# Editing a nanobody against a muconolactone isomerase domain protein

The target is a muconolactone isomerase domain-containing protein from Actinomycetes: MPTFMVIATFDPETDLPQMKSVIAEEVAQVKVLQGEGRLTSLHISSARGTVFLGILAEDAAEAQATVQTLPMAKWWAIDVYPTDQPPA

The starting binder is a 122-residue nanobody: QVQLQESGGGLVQAGGSLRLSCAASGNTSSIIPTGWYRQAPGKEREFVAGIRGEGGTGYADSVKGRFTISRDNAKNTVYLQMNSLKPEDTAVYYCAVLAFRYEGNPRVEVYWGQGTQVTVSS

The site spans the target's strand and loop from Thr9 to Asp15, helical residues including Leu16, Pro17, Met19, Ile23 and Met72, and the stretch from Ile44 to Val51. The nanobody meets it with all three CDR loops and with framework residues Tyr37, Phe47 and Trp112. Numbering runs sequentially along each chain, without an antibody scheme.

All structures and binding effects here come from computation, not experiment. Each mutant is made from, and compared with, the best design so far, called the baseline.

1. E109D shortens an acidic side chain in CDR3, where Glu109 only grazes the target's Ile23. The predicted effect is strongly negative, and the baseline stays. The mutant cannot be placed reliably on the target. Aspartate keeps the charge, so reach or backbone preference may matter, but the faint original contact does not explain such a loss.

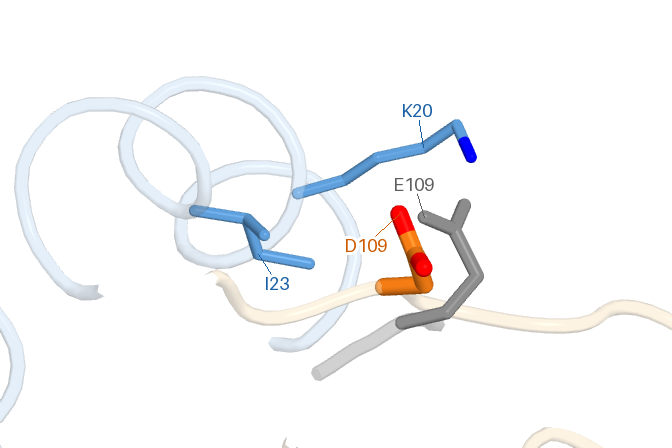
E109D overlaid on the baseline pose near the target's Lys20 and Ile23, with the old side chain gray, the new one orange and target residues blue. These views use one predicted model apiece and draw its polar contacts as dashes; the discussion ignores those that don't recur across predictions.

2. R52K swaps one positive residue for another in CDR2. Arg52 lies against the target's Thr9, Phe10, Pro12 and Gly49 and hydrogen-bonds to the Phe10 backbone. Predicted affinity is much lower, so arginine stays. Lysine retains only Thr9, and a new salt bridge from the binder's Glu54 to the target's Arg48 does not compensate. Arginine's flat, hydrogen-bonding guanidinium group probably supplies something that charge alone cannot.

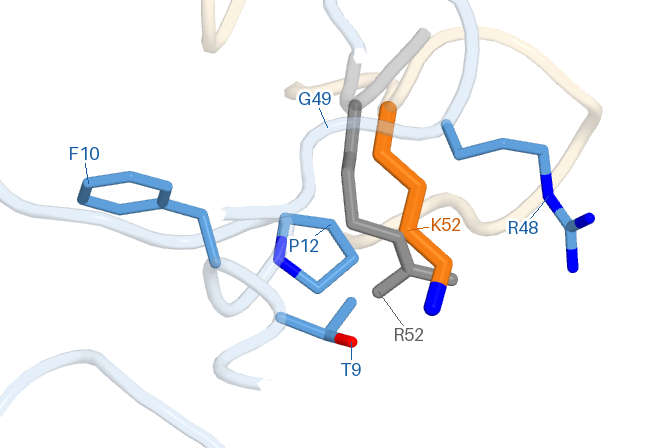
R52K with the target's Thr9, Phe10, Pro12, Arg48 and Gly49.

3. G56R puts a long, charged side chain on a CDR2 glycine that brushes the target's Pro12. This mutant is predicted to bind far worse and is dropped. No dependable complex emerges. The loop may need glycine's backbone freedom, or there may be no room for arginine.

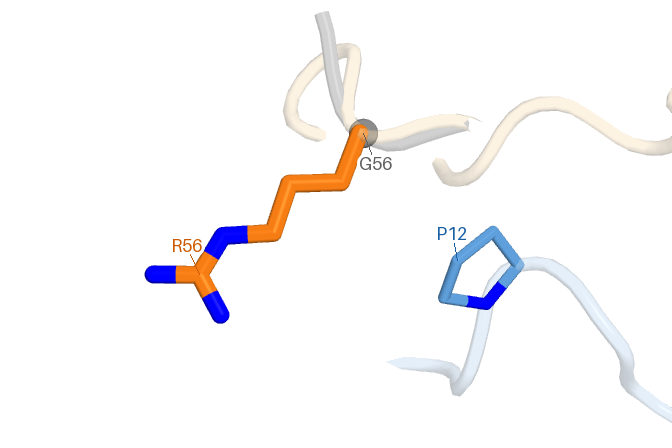
G56R superimposed on the baseline pose beside the target's Pro12.

4. G50A adds a methyl group at the start of CDR2, where Gly50 also makes slight contact with the target's Pro12. Predicted affinity falls steeply, and the baseline is unchanged. The binding pose becomes uncertain. Such a response to so small an addition suggests a tight fit, either against the target or within the nanobody.

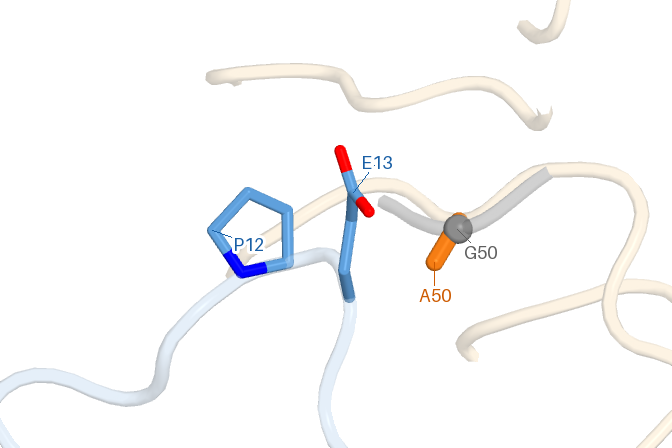
G50A overlaid on the baseline pose, with the target's Pro12 and Glu13.

5. I31Q replaces a branched hydrophobic residue in CDR1 with a polar one. Ile31 has only a glancing contact with the target's Ser46. The predicted effect is large and negative, so the edit is discarded. The mutant has no well-defined position on the target. Ile31 may help shape its own loop, since its target contact seems too slight to account for this.

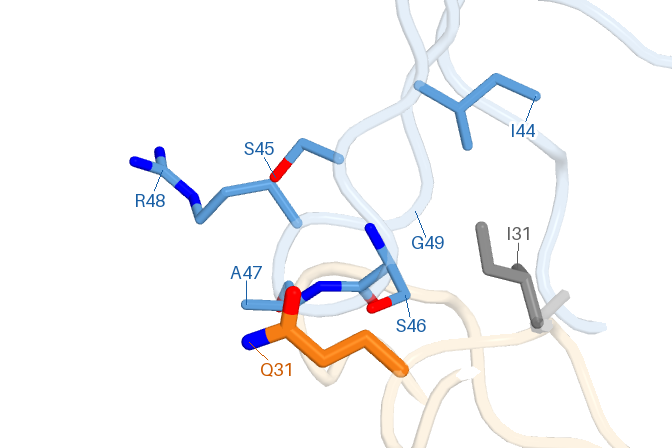
I31Q laid onto the baseline pose beside the target's stretch from Ile44 to Gly49.

6. P33I exchanges a CDR1 proline that rests against the target's Phe10, Thr14 and Leu16. The mutant is predicted to bind better and becomes the baseline. Ile33 keeps Phe10 and Leu16, while the binder's Ser30 gains a backbone hydrogen bond to the target's Ser46 and its Pro106 reaches the target's Ile23. Some packing goes too: the binder's Arg52, Leu98 and Phe100 lose the target's Pro12, Met72 and Phe10, respectively. Isoleucine plausibly suits the greasy surface while letting CDR1 settle differently without proline's ring.

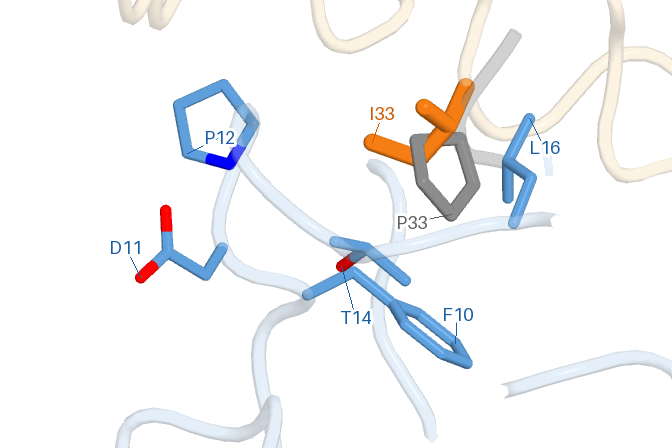
P33I with the target's Phe10, Asp11, Pro12, Thr14 and Leu16.

7. G58N introduces an amide in CDR2, where Gly58 skims the target's Pro12 and Glu13. Predicted affinity is far lower, and glycine is retained. Yet Asn58 sits against both residues and hydrogen-bonds to Glu13. These added contacts do not explain the result; strain in the loop or the cost of burying a polar group could outweigh them.

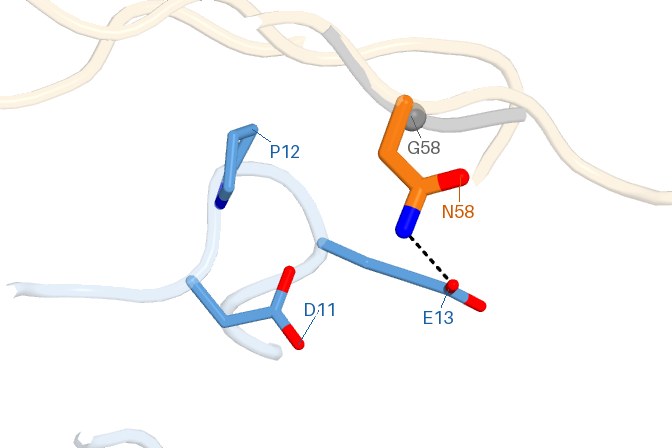
G58N next to the target's Asp11, Pro12 and Glu13.

8. Y102R trades an aromatic ring for a positive charge in CDR3. Tyr102 touched the target's Leu42 in the starting design but has no consistent partner in the baseline. The predicted effect is positive, and the edit is carried forward. Arg102 finds no lasting partner either, and the binder's Pro106 loses the target's Ile23. The contacts leave the gain unexplained, though arginine may suit an exposed position or the target's overall negative charge.

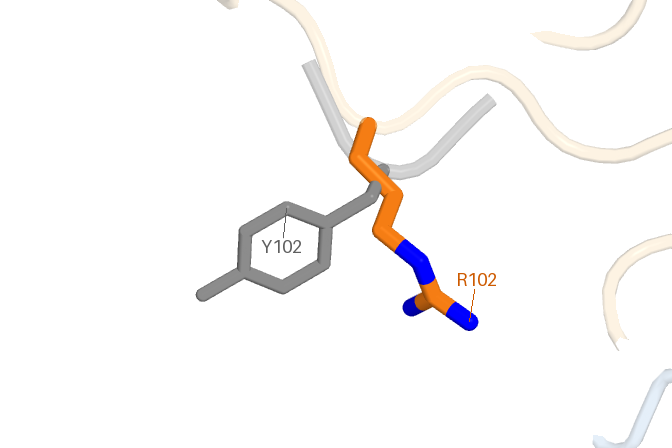
Y102R, with no target residue close enough to be drawn.

9. Y59R makes the same exchange in CDR2, at a tyrosine in marginal contact with the target's Glu13. Predicted affinity is about the same, so the baseline stands. Arg59 is just as peripheral and forms no salt bridge with Glu13. A nearby opposite charge apparently offers little unless the side chains actually meet.

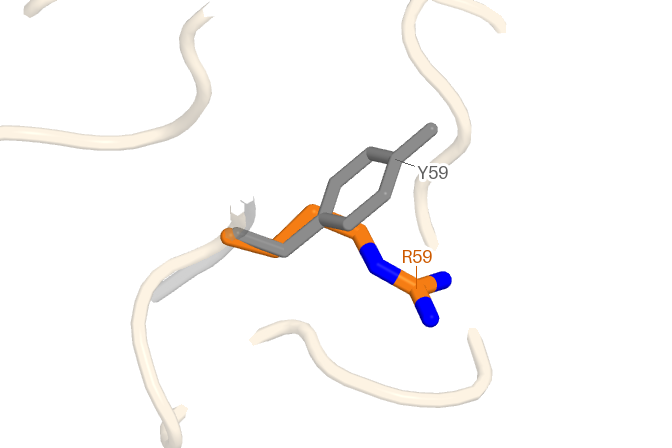
Y59R, with no target residue near enough to appear.

10. R52D reverses the charge of Arg52, which in this baseline touches the target's Thr9 and Gly49 and hydrogen-bonds to the Phe10 backbone. The mutant is predicted to bind much worse and is set aside. Its placement on the target is unreliable. Aspartate is short and cannot donate a side-chain hydrogen bond; together with the lysine result, this points to a need for arginine's particular shape and chemistry.

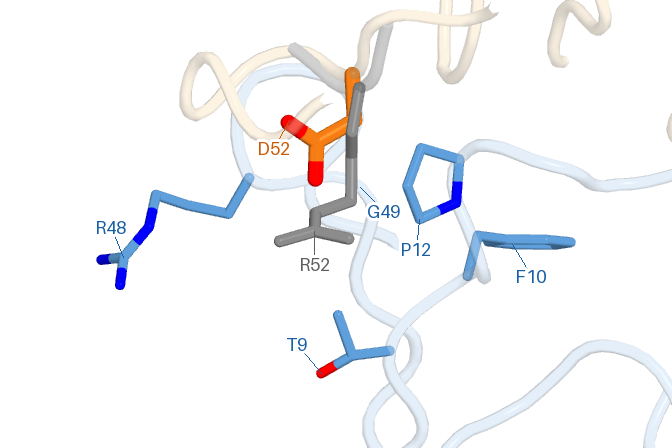
R52D overlaid on the baseline pose, with the target's Thr9, Phe10, Pro12, Arg48 and Gly49.

11. G53Y places a large ring in CDR2, where Gly53 lightly touches the target's Ser46 and Ala47. The predicted effect is negative, and the edit is not kept. Tyr53 leans on Ala47, but the binder's Ser30 loses its hydrogen bond to Ser46 and its Arg52 loses the target's Gly49. The ring seems to nudge its neighbors out of place.

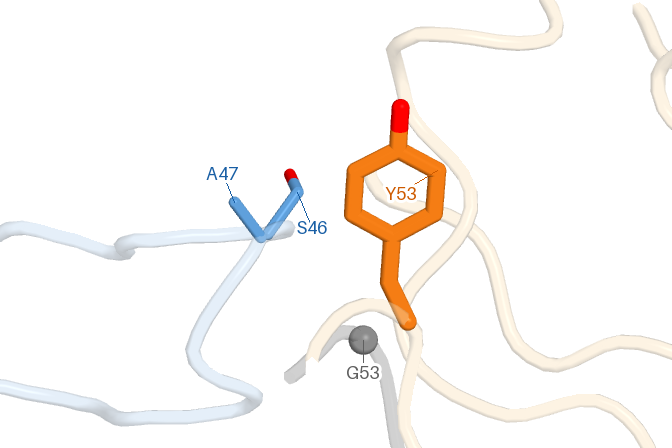
G53Y beside the target's Ser46 and Ala47.

12. V110R lengthens and charges a CDR3 residue that sits against the target's Leu16 and Lys20. Predicted affinity drops sharply, so valine remains. Arg110 keeps those neighbors, adds Met19 and hydrogen-bonds to the backbone of Leu16 and Pro17, while the binder's Glu54 picks up the target's Ala47. However, the baseline's salt bridge from the binder's Glu109 to Lys20 disappears. A positive charge crowded between hydrophobic residues and a lysine is a likely cost.

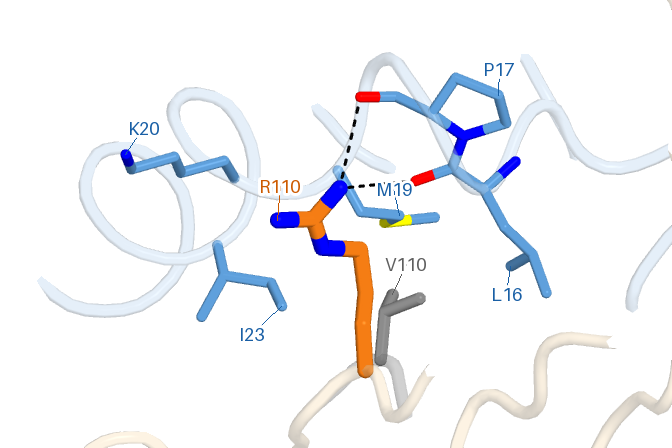
V110R with the target's Leu16, Pro17, Met19, Lys20 and Ile23.

13. E54P/F100Y/V108F changes CDR2 and CDR3 together. Glu54 has a backbone hydrogen bond with the target's Ala47, plus packing and a salt bridge with Arg48. Phe100 touches the target's Ile44, and Val108 its Ile23 and Met72. Predicted affinity is higher, and all three edits enter the baseline. Pro54 gives up the polar bonds, Tyr100 keeps Ile44, and Phe108 spans Phe10, Ile23, Ile44 and Met72. The binder's Arg52 regains packing with the target's Phe10 and Pro12, while its Glu109 loses the Lys20 salt bridge. Fuller coverage of the hydrophobic patch is a plausible reason, but no single edit can be credited.

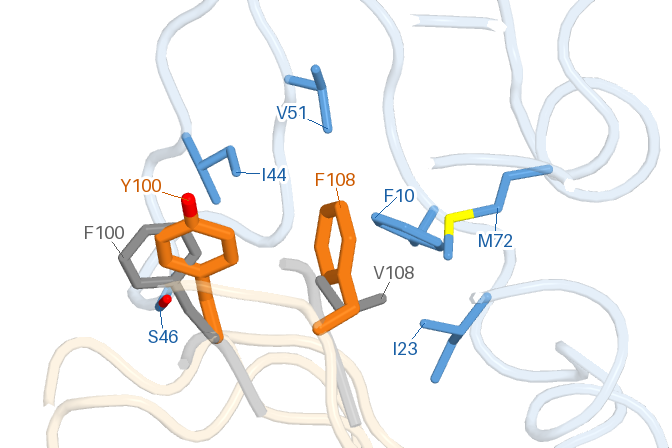
V108F and F100Y with the target's Phe10, Ile23, Ile44, Ser46, Val51 and Met72.

14. G56A/Y100S/F108K alters the glycine bordering the target's Pro12, the tyrosine on its Ile44 and the phenylalanine spanning its Phe10, Ile23, Ile44 and Met72. The combination is predicted to bind far worse, and none of it is kept. No trustworthy pose is found. Removing both rings from a hydrophobic surface could be responsible, as could restricting the glycine, and this mutant cannot separate them.

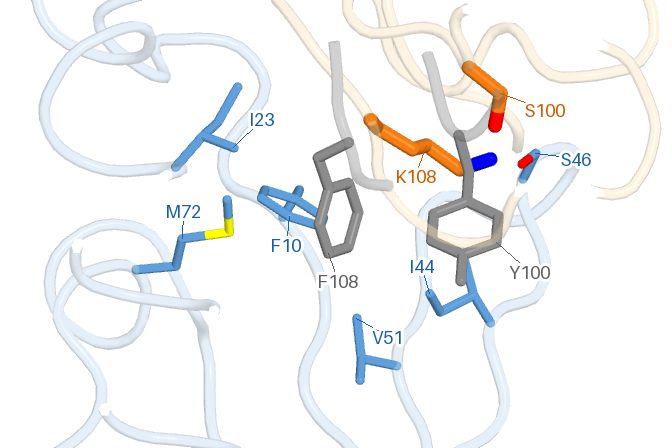
F108K and Y100S laid onto the baseline pose, with the target's Phe10, Ile23, Ile44 and Met72.

15. A96S adds a hydroxyl at the base of CDR3, where Ala96 just reaches the target's Leu16. The predicted effect is neutral, and the baseline keeps alanine. Ser96 makes the same faint contact, suggesting that either small side chain fits at this edge.

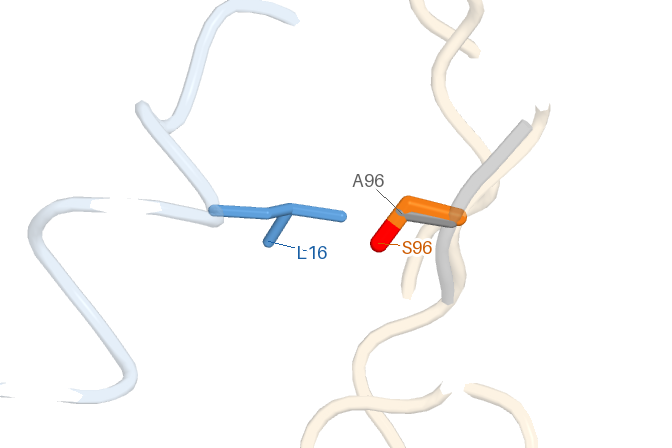
A96S near the target's Leu16.

16. F108K, now alone, replaces the ring lying among the target's Phe10, Ile23, Ile44 and Met72. Predicted affinity is much lower, so phenylalanine stays. Again the complex cannot be modelled with confidence, probably because a charged amine is poorly suited to these nonpolar neighbors. This edit is enough to produce a loss like that of mutant 14, leaving the effects of G56A and Y100S unknown.

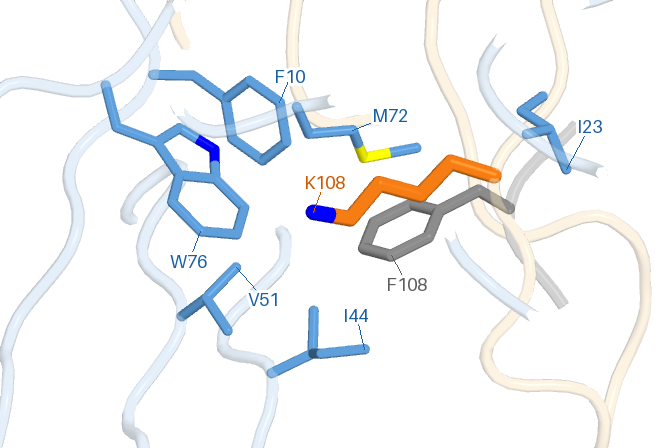
F108K overlaid on the baseline pose, with the target's Phe10, Ile23, Ile44, Val51, Met72 and Trp76.

17. S30G removes the side chain of a CDR1 residue whose backbone hydrogen-bonds to the target's Ser46. The mutant is predicted to bind about as well, and the baseline is unchanged. Gly30 keeps the bond, while the binder's Ile33 trades contact with the target's Thr14 for Leu16. A bond made through the backbone apparently has little need of the serine side chain.

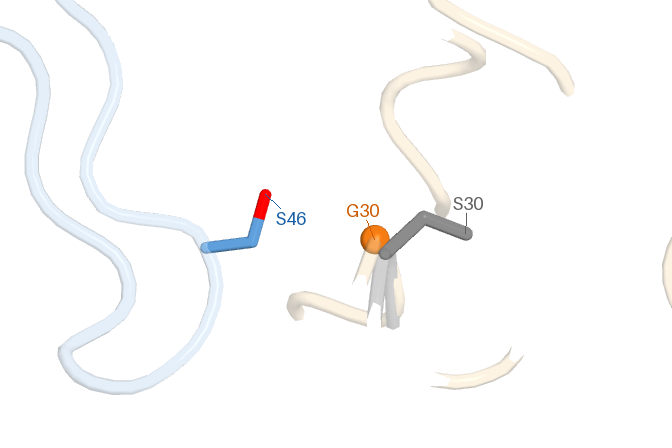
S30G beside the target's Ser46.

The best design is mutant 13, which carries P33I/E54P/F100Y/Y102R/V108F. It has a confidently modelled interface and is predicted to bind far better than the start: QVQLQESGGGLVQAGGSLRLSCAASGNTSSIIITGWYRQAPGKEREFVAGIRGPGGTGYADSVKGRFTISRDNAKNTVYLQMNSLKPEDTAVYYCAVLAYRREGNPRFEVYWGQGTQVTVSS

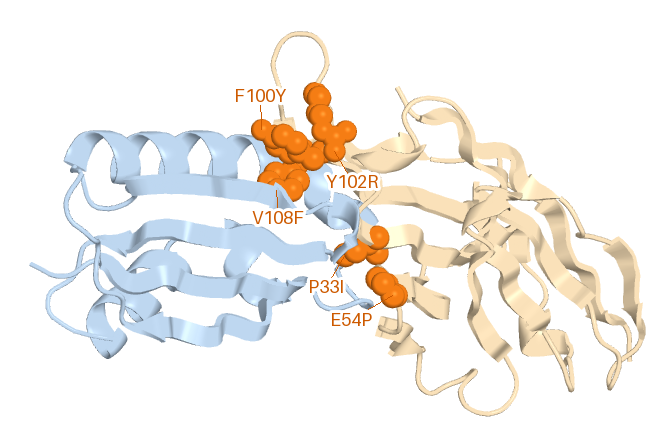
The final complex, with the target pale blue, the binder pale orange and side chains that differ from the start as orange spheres.

For this target, the predictions favor hydrophobic coverage centered on its Phe10. The binder's Ile32, Ile33, Leu98 and Phe108 all meet that ring. Phe108 extends across the target's Ile23, Ile44 and Met72, with Tyr100 alongside on Ile44, although both aromatic edits arrived together with E54P. A compact, nonpolar Val110 suits the surface near the target's Met19.

The main polar anchors engage the target's backbone: the binder's Arg52 bonds to Phe10, and its Tyr37 to Thr14 and Leu16. Framework residues Phe47 and Trp112 cover the target's Glu13 and Pro17, though neither they nor Tyr37 were edited. The binder's position 30 accepts serine or glycine, 59 tyrosine or arginine, and 96 alanine or serine, while 102 does better in prediction with arginine than tyrosine.

The predictions argue against replacing the binder's Arg52, even with lysine, against positive charge at 108 or 110, and against enlarging the CDR2 glycines at 50, 53, 56 and 58. They also favor keeping Ile31 and Glu109, despite their modest contacts. Extra hydrogen bonds are no guarantee of higher predicted affinity here, and a close nonpolar fit with an uncrowded CDR2 appears to count for more.